Q: The target is the Stress responsive A/B Barrel Domain-containing protein, with this sequence: MITHIVLFRLKDRSPENIERTAEVLRSMEGKIDELLSLEIGVDVLRSGRSYDIALTAKFDSLEALGAYQVHPVHQEIVRYMSEAGEASVSVDYETN

The starting nanobody, numbered sequentially rather than by an antibody scheme, is: QVQLQESGGGLVQPGGSLRLSCAASGFTFSAAVMYWVRQAPGEGREWVSVINPSGKYTYYADSVKGRFTIARDNVKNTLYLLMDSLKSDDTAVYYCAANAPDPGGLFERLHWGQGTQVTVSS

Predicted structure:
């Protein structure tokens, strides 16, 4: 199983825009067979090093992650985040 | 500094074939999701095809499925679109796009080439 984690920092960091963006990310829920689970969290600490939104997703394999990367629902998200995001970092790791 | 340069467009008759190429530099090509996107005059952009970094997974818009093939060469840093059974509706400017960070940047975003014209007419 692959866990895919992305932390986003937005250009517009207002609470309203952060929540709007989180809802766009949540819109993938239930629409991508390879996406086994999706959790979208909005940061509540807001420290100097805090990002704004965390995405946590799970896949059966790197192959399933590859299919997700090209899935048209995910591609709508990529287009949205290309305009809304300022920075992101990610990690992908294997679990049992 | 991210550079995407399309080539291979031109005038072709209906039923004909073309091969588009996109030479890429300024980012790690083998780590990027790559796209072909087309825009006909007066129309919005149509996302024609996408290919994942390894090249193992692809997606095609219904309008081109079965006729177009996306491929990548991660040694030569080149993206391809093989276009068969061309129709007048395929007339458009075709853009190569990449989801990649700017040099030295921490954020993946879409980068675009200049486009290459494909014209299908008798």
């Amino acid at each position: 199983m692959i866990t895919h984690i992305v932390l986003f920092r937005l250009k517009d960091r207002s609470p309203e825009n952060i929540e709007r963006t989180a809802e766009v990310l949540r819109s993938m829920e239930g629409k991508i067979d390879e996406l086994l689970s999706l959790e979208i969290g909005v940061d509540v600490l807001r420290s100097g090093r805090s990002y704004d939104i965390a995405l946590t997703a799970k896949f059966d394999s790197l192959e399933a992650l590859g299919a997700y990367q090209v899935h048209p629902v995910h591609q709508e998200i990529v287009r949205y985040m290309s305009e809304a995001g300022e920075a992101s970092v990610s990690v992908d790791y294997e679990t049992n | 500094q991210v550079q995407l340069q399309e080539s291979g467009g031109g005038l072709v008759q209906p039923g004909g074939s073309l091969r588009l190429s996109c030479a890429a530099s300024g980012f790690t090509f083998s780590a990027a999701v790559m796209y072909w996107v087309r825009q006909a005059p007066g129309e919005g952009r149509e996302w024609v095809s996408v290919i994942n970094p390894s090249g193992k997974y692809t997606y095609y818009a219904d309008s081109v499925k079965g006729r177009f093939t996306i491929a990548r060469d991660n040694v030569k840093n080149t993206l391809y679109l093989l276009m068969d059974s061309l129709k007048s509706d395929d007339t458009a400017v075709y853009y190569c796009a990449a989801n990649a960070p700017d040099p030295g940047g921490l954020f993946e975003r879409l980068h675009w080439g200049q486009g290459t014209q494909v014209t299908v007419s008798s």

A: Every structure described here, and every gain, loss or lack of change, is computed rather than measured.

Q: What does the replacement Tyr35His, in the binder's CDR1, do?

A: Predicted binding is essentially unchanged. Tyr35 lies against the target's Gln75 and hydrogen-bonds to it, whereas the shorter histidine hardly reaches it. The binder's Arg109 gains contact with target Ser82, which may compensate. The starting design remains the parent sequence, on which new replacements are made.

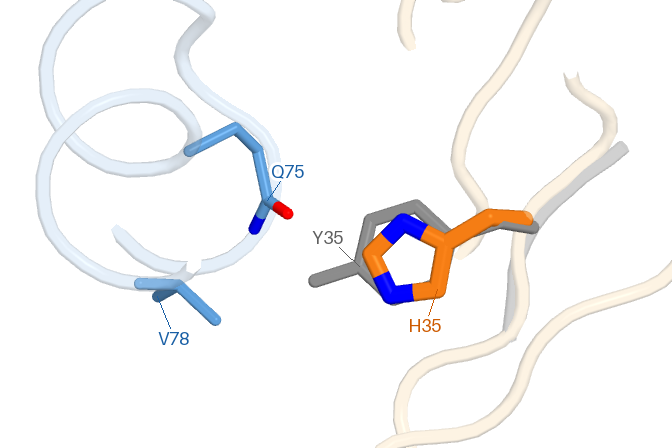
Tyr35His is shown with the old side chain in gray, the new one in orange, and target Gln75 and Val78 in blue. Dashes in these pictures mark polar contacts in a single prediction; a bond that most other predictions lack is treated as absent in the text.

Q: What about Asn52Arg, Tyr57Arg and Tyr59Asp together in CDR2?

A: The predicted loss is large. In the parent sequence, Tyr57 covers target Glu63, Gly66, Ala67 and Val70 and hydrogen-bonds to the Glu63 backbone, while Tyr59 rests on target Val70 and Pro72. The new design cannot be placed reliably. Three charges may suit this largely nonpolar patch poorly, but their effects cannot be separated.

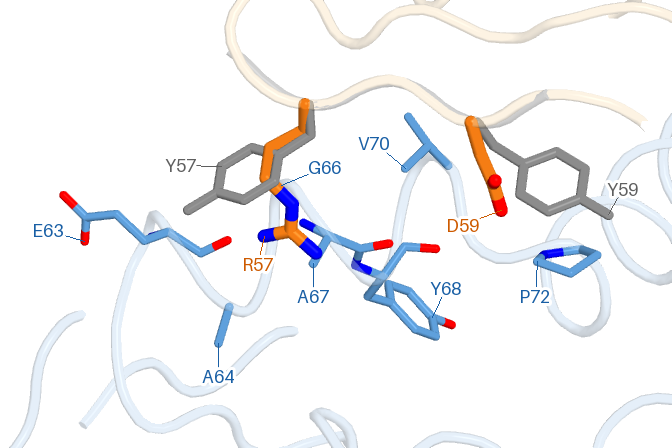
Tyr57Arg and Tyr59Asp are overlaid on the parent's pose, beside target Glu63, Val70 and Pro72.

Q: How do Tyr57Phe and Thr58Val in CDR2 fare with Leu106Ile in CDR3?

A: They leave predicted binding about the same. Phe57 covers the same four target residues without the hydrogen bond, suggesting that the tyrosine hydroxyl is dispensable. Binder positions 58 and 106 only graze the target before and after.

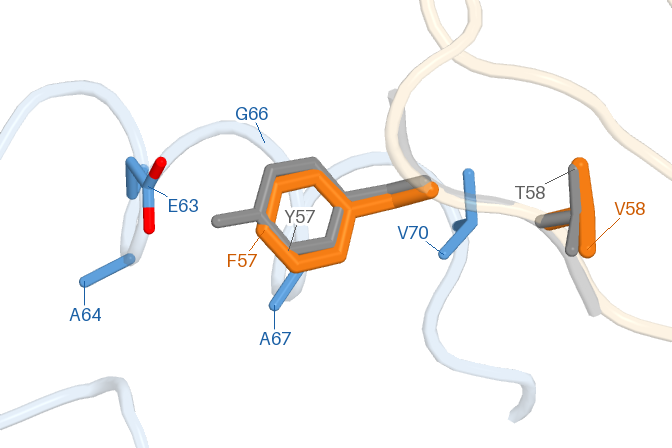
Tyr57Phe and Thr58Val appear with target Glu63, Gly66, Ala67 and Val70.

Q: And Asn52Asp and Tyr57Trp, with Gly105Ser in CDR3?

A: Predicted binding is reduced. Trp57 keeps the tyrosine's packing but lacks its hydrogen bond, and the binder's Phe107 loses contact with target Ser82. Position 105 has no stable contact either way. Since Phe57 also lacks that bond, the larger ring or the new charge at 52 seems a likelier cause.

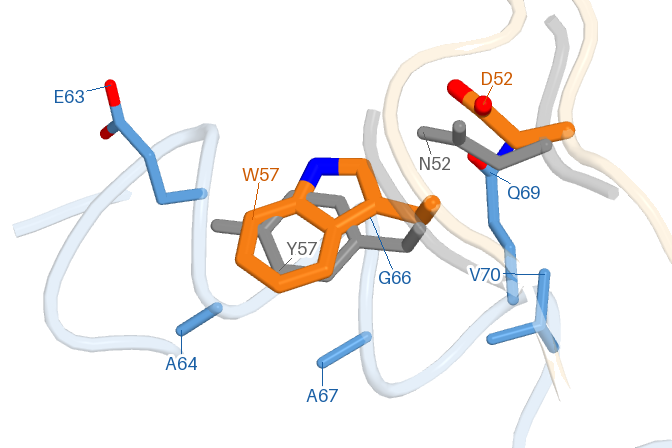
Tyr57Trp and Asn52Asp are drawn with target Glu63, Gln69 and Val70.

Q: What happens with Val50Glu and Ile51Leu in CDR2, plus Arg109Lys in CDR3?

A: Predicted binding falls sharply, and no dependable complex emerges. The parent's Val50 sits against target Val70, while Ile51 and Arg109 make only glancing contact. Burying a carboxylate beside a valine is a plausible cost, although that replacement is not isolated.

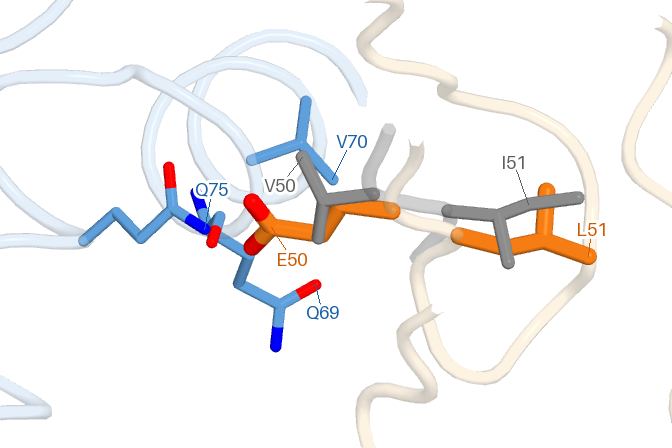
Val50Glu and Ile51Leu are shown near target Gln69, Val70 and Gln75.

Q: What does Pro53Gln do alone in CDR2?

A: It brings a predicted loss. Pro53 rests against target Gln69, which the glutamine only brushes. Farther away, the binder's Phe107 loses its contacts with target Ser82, Gly85 and Glu86, so the rigid proline may help set how the whole nanobody sits.

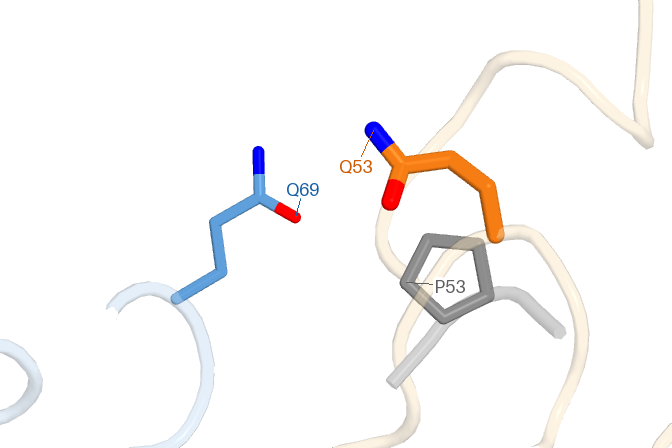
Pro53Gln is shown beside target Gln69.

Q: How does a design with Tyr35Gln, Tyr57His and Tyr59Asn compare?

A: Predicted binding is about level. Gln35 keeps the hydrogen bond to target Gln75, His57 adds one to target Glu63, and Asn59 adds one to the backbone of target Val70. However, the binder's framework Trp47 loses contact with target Arg79, as does its Phe107 with target Ser82. Extra hydrogen bonds may yield little because polar groups must give up water to form them.

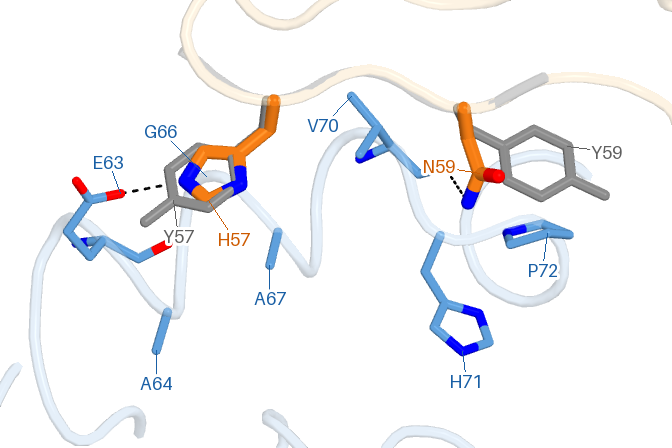
Tyr57His and Tyr59Asn appear with target Glu63, Val70 and Pro72.

Q: What about pairing Asn52Arg with Tyr57Val?

A: Predicted binding is greatly reduced, with no trustworthy placement. The parent's Asn52 lies close to target Gly66, Gln69 and Val70, where arginine may not fit, and valine probably cannot cover the surface that Tyr57 does. Both designs containing Arg52 fare badly, but both also alter position 57.

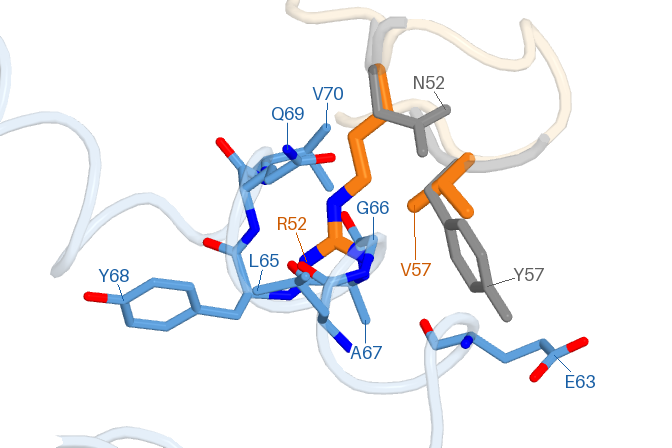
Tyr57Val and Asn52Arg are overlaid on the parent's pose, near target Gly66, Gln69 and Val70.

Q: What comes of Tyr57Ser with Pro101Leu and Phe107Ile in CDR3?

A: Predicted binding is improved, and this design becomes the parent sequence. Ser57 touches target Gly66 and Val70 and hydrogen-bonds to the Ala67 backbone. Ile107 keeps the phenylalanine's contacts along target Gly85 to Ser88, though not Ser82, and position 101 still has no lasting contact.

Elsewhere, the binder's Leu106 meets target Ala87, and its Arg109 bonds to the backbone of target Ser82 while nearing the like-charged Lys11. The salt bridge from binder Lys56 to target Glu63 disappears. CDR3 may be better seated, but no single replacement can take the credit.

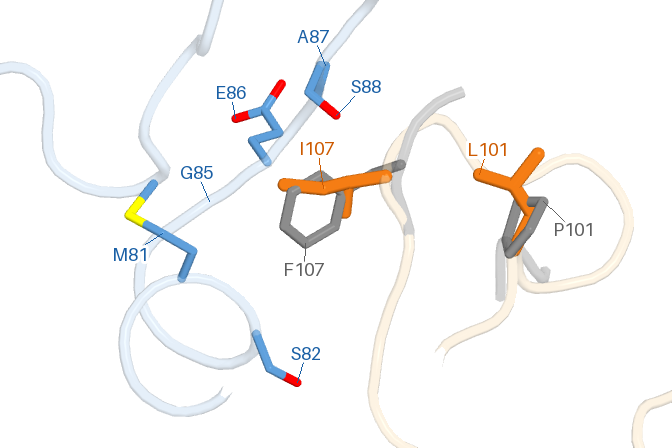
Phe107Ile and Pro101Leu are drawn with target Ser82 and Gly85 through Ser88.

Q: What do Tyr59Trp in CDR2 and Glu108Pro in CDR3 do?

A: They give a predicted gain, and both are carried forward. Trp59 lies on target Val70 and Pro72, as the tyrosine does. Pro108 skims target Ser82, like the glutamate, and also Ser88. A broader ring or a stiffer loop could help, but the contacts do not settle which.

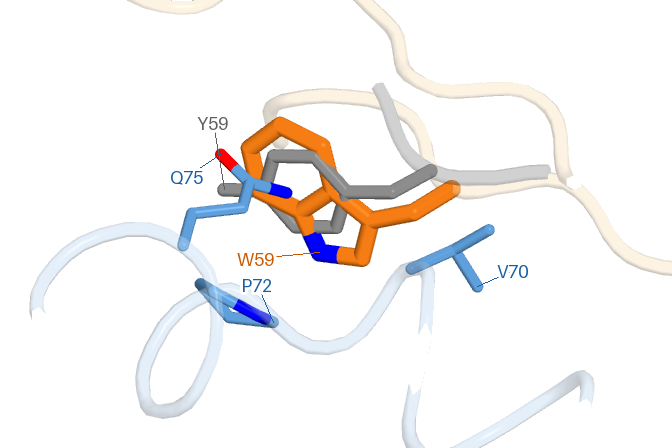
Tyr59Trp is shown with target Val70, Pro72 and Gln75.

Q: And Asp102Glu alone, in CDR3?

A: Predicted binding is improved, so Glu102 joins the parent sequence. Neither residue contacts the target consistently. The replacement keeps the charge and lengthens the side chain by one carbon, and the contacts do not explain the gain.

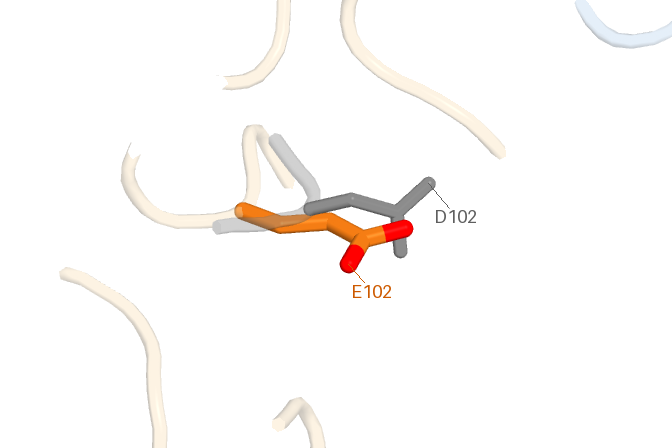
Asp102Glu is shown with no target residue close enough to draw.

Q: How do Ser57Asn and Ile107Leu fare?

A: The result is a predicted loss. Asn57 adds target Ala67 to the serine's packing against Gly66 and Val70, while Leu107 retains target Gly85 to Ala87 but gives up Ser88. Leucine's different branching may fit that strand less well, though the asparagine could also be responsible.

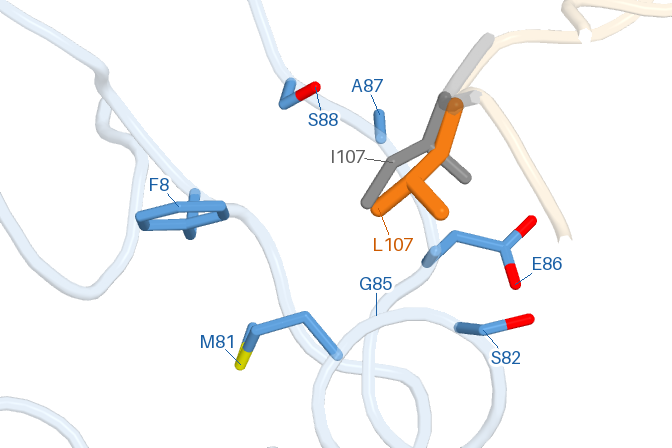
Ile107Leu appears beside target Gly85, Glu86, Ala87 and Ser88.

Q: What about Ser57Leu with two reversions, Trp59Tyr and Ile107Phe?

A: Predicted binding is strongly reduced. Leu57 touches target Gly66 and Ala67 but loses Val70, and the binder's Asn52 loses the hydrogen bond and packing it now has with target Gln69 in the parent sequence. Tyr59 keeps the tryptophan's partners, and Phe107 adds target Phe8 and Met81. This suggests that leucine disturbs the seating of CDR2.

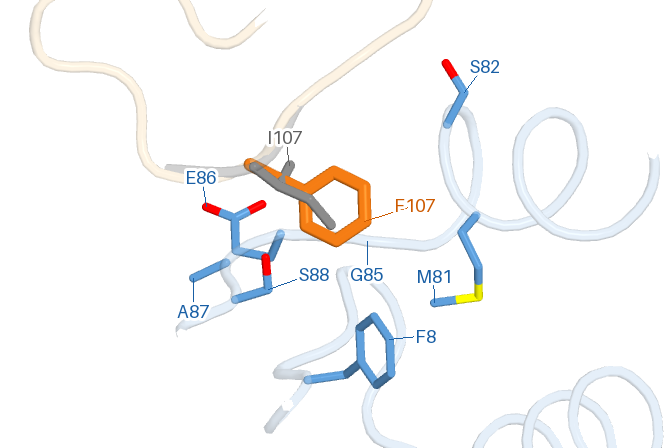
Ile107Phe is drawn with target Phe8, Met81 and Gly85 through Ser88.

Q: What follows from Val50His, Ile51Val and Leu106Arg?

A: A large predicted loss follows, and the binding arrangement becomes uncertain. In the parent sequence, Val50 nestles against target Val70 and Gln75, while Ile51 is peripheral. The binder's Leu106 contacts target Ala87 and pairs its backbone with that of Ser88. Putting bulkier polar groups at 50 and 106 could disrupt either patch.

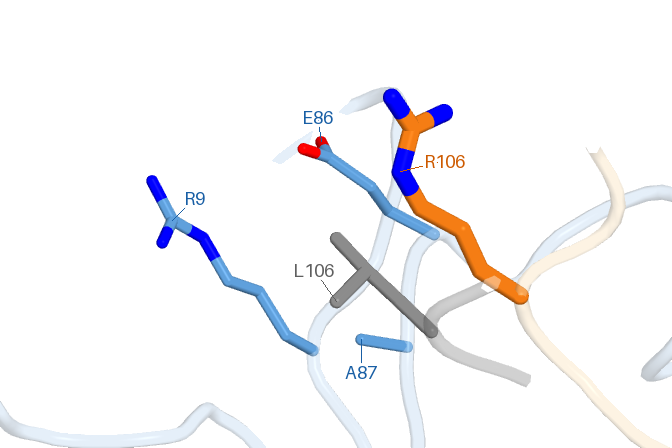
Leu106Arg is shown near target Arg9, Glu86 and Ala87.

Q: And Val50Tyr together with Asn52Asp?

A: Predicted binding drops steeply, leaving no reliable model of the complex. Tyrosine may overcrowd the space beside target Val70 and Gln75, and aspartate replaces the neutral amide that bonds to target Gln69 with a charge. The earlier design containing Asp52 suffers less, which hints at Tyr50, although the backgrounds differ.

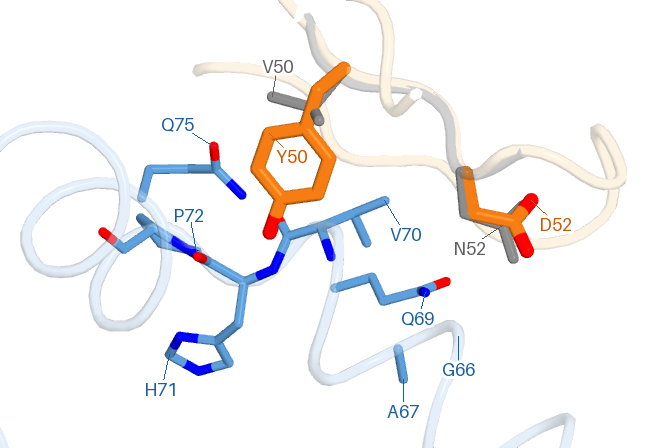
Val50Tyr and Asn52Asp are overlaid on the parent's pose, beside target Gln69, Val70 and Gln75.

Q: What do Trp59Tyr and Ile107Phe do when Ser57 stays?

A: Predicted binding is about unchanged, and the parent sequence stands. Tyr59 still covers target Val70 and Pro72, Phe107 adds target Phe8 and Met81, and the binder's Leu110 loses target Val78. The comparison singles out Ser57Leu as the source of the large loss when it accompanies this pair. Size alone is an unlikely reason, since aromatic rings are tolerated at 57 in earlier designs.

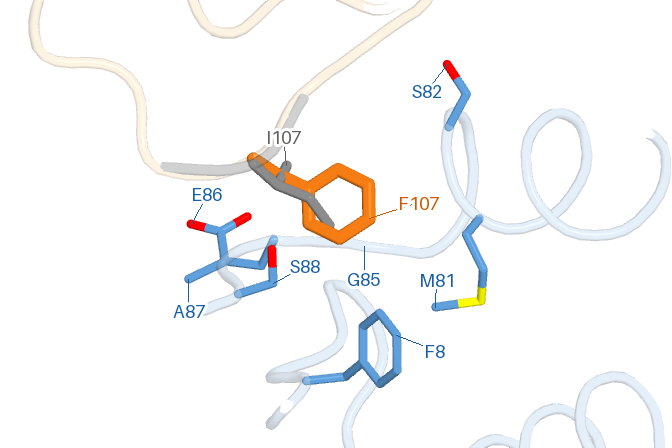
Ile107Phe appears among target Phe8, Met81, Ala87 and Ser88.

Q: What if Asn99Leu in CDR3 accompanies Trp59Tyr and Ile107Phe?

A: There is no appreciable predicted change. Leu99 lies against target Val78 just as the asparagine does, and the other contact changes match the previous design. Position 99 apparently does not need a polar side chain.

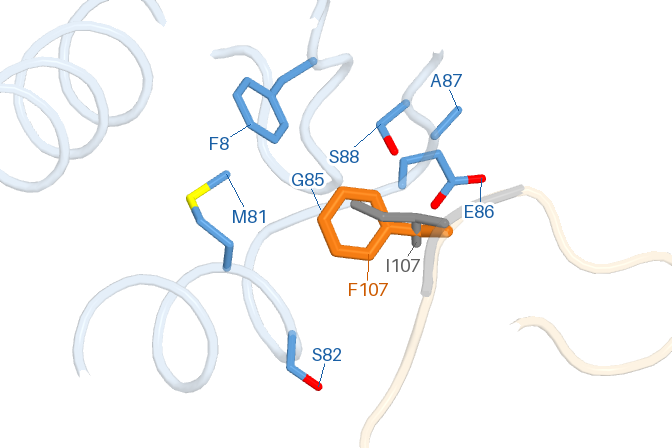
Ile107Phe is shown with target Phe8, Met81, Ser82 and Ala87.

Q: How do Val50Ile, Asn99Met and Leu106Tyr compare with the parent sequence?

A: Predicted binding holds roughly steady, and they are not kept. Ile50 preserves the contacts with target Val70 and Gln75. Tyr106 retains target Ala87 and the backbone bond to Ser88, which needs no particular side-chain group. Met99 reaches target Ser82 as well as Val78, perhaps offsetting the binder's Leu110 losing target Val78, Arg79 and its hydrogen bond to Ser82.

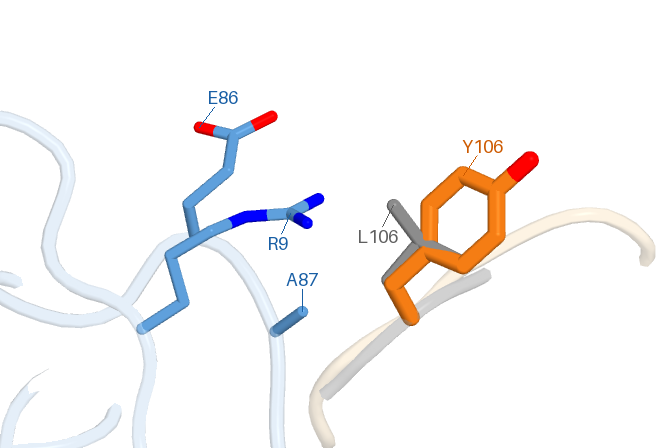
Leu106Tyr is drawn near target Arg9, Glu86 and Ala87.

Q: What does Asn52Leu do on its own?

A: It causes a large predicted loss, and the nanobody has no convincing placement. Leucine is similar in size to asparagine, but its side chain cannot hydrogen-bond to target Gln69. The site therefore seems to prefer a compact, neutral polar group, consistent with the losses in designs carrying arginine or aspartate there.

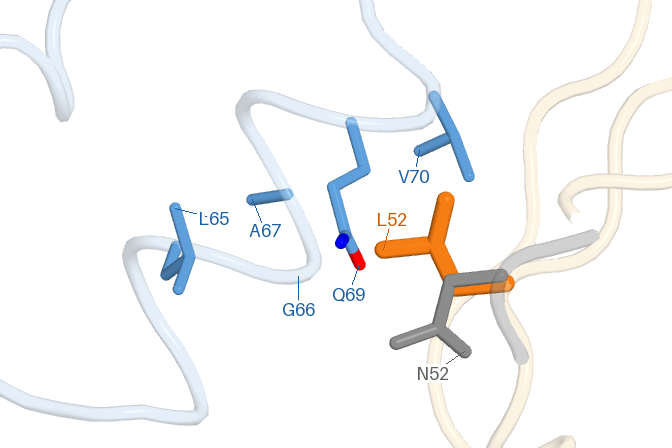
Asn52Leu is overlaid on the parent's pose, near target Gly66, Gln69 and Val70.

Q: Which design is best overall?

A: It is the one carrying Tyr57Ser, Tyr59Trp, Pro101Leu, Asp102Glu, Phe107Ile and Glu108Pro. Its predicted binding is greatly improved over the start, and its interface is modelled with confidence.

Its sequence is: QVQLQESGGGLVQPGGSLRLSCAASGFTFSAAVMYWVRQAPGEGREWVSVINPSGKSTWYADSVKGRFTIARDNVKNTLYLLMDSLKSDDTAVYYCAANALEPGGLIPRLHWGQGTQVTVSS

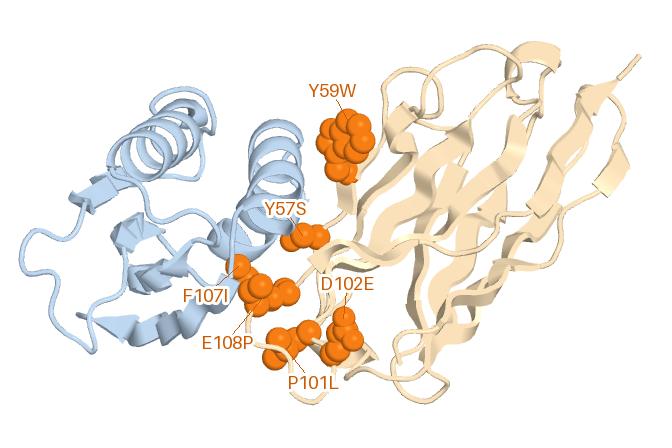
The whole final complex shows the target in pale blue, the binder in pale orange, and side chains that differ from the start as orange spheres.

Q: What does this target want from a binder?

A: Against the target's helical surface from Gly66 to Gln75, the predictions favor valine or isoleucine at binder position 50, asparagine at 52, proline at 53, serine at 57, and tryptophan or tyrosine at 59. The binder's Tyr35 and Trp47 extend the interface to target Gln75 and Arg79.

In CDR3, they favor hydrophobic contact from target Val78 to Ser88: leucine or tyrosine at 106, isoleucine or phenylalanine at 107, and Leu110, supported by hydrogen bonds involving the backbone. Leu101, Glu102 and Pro108 accompany predicted gains despite little or no contact, though only Glu102 is tested alone.

The predictions argue against leucine at 52 or 57 and glutamine at 53. On the less direct evidence of combined replacements, they also disfavor charged or aromatic side chains at 50 and new charges at 52, 57, 59 or 106.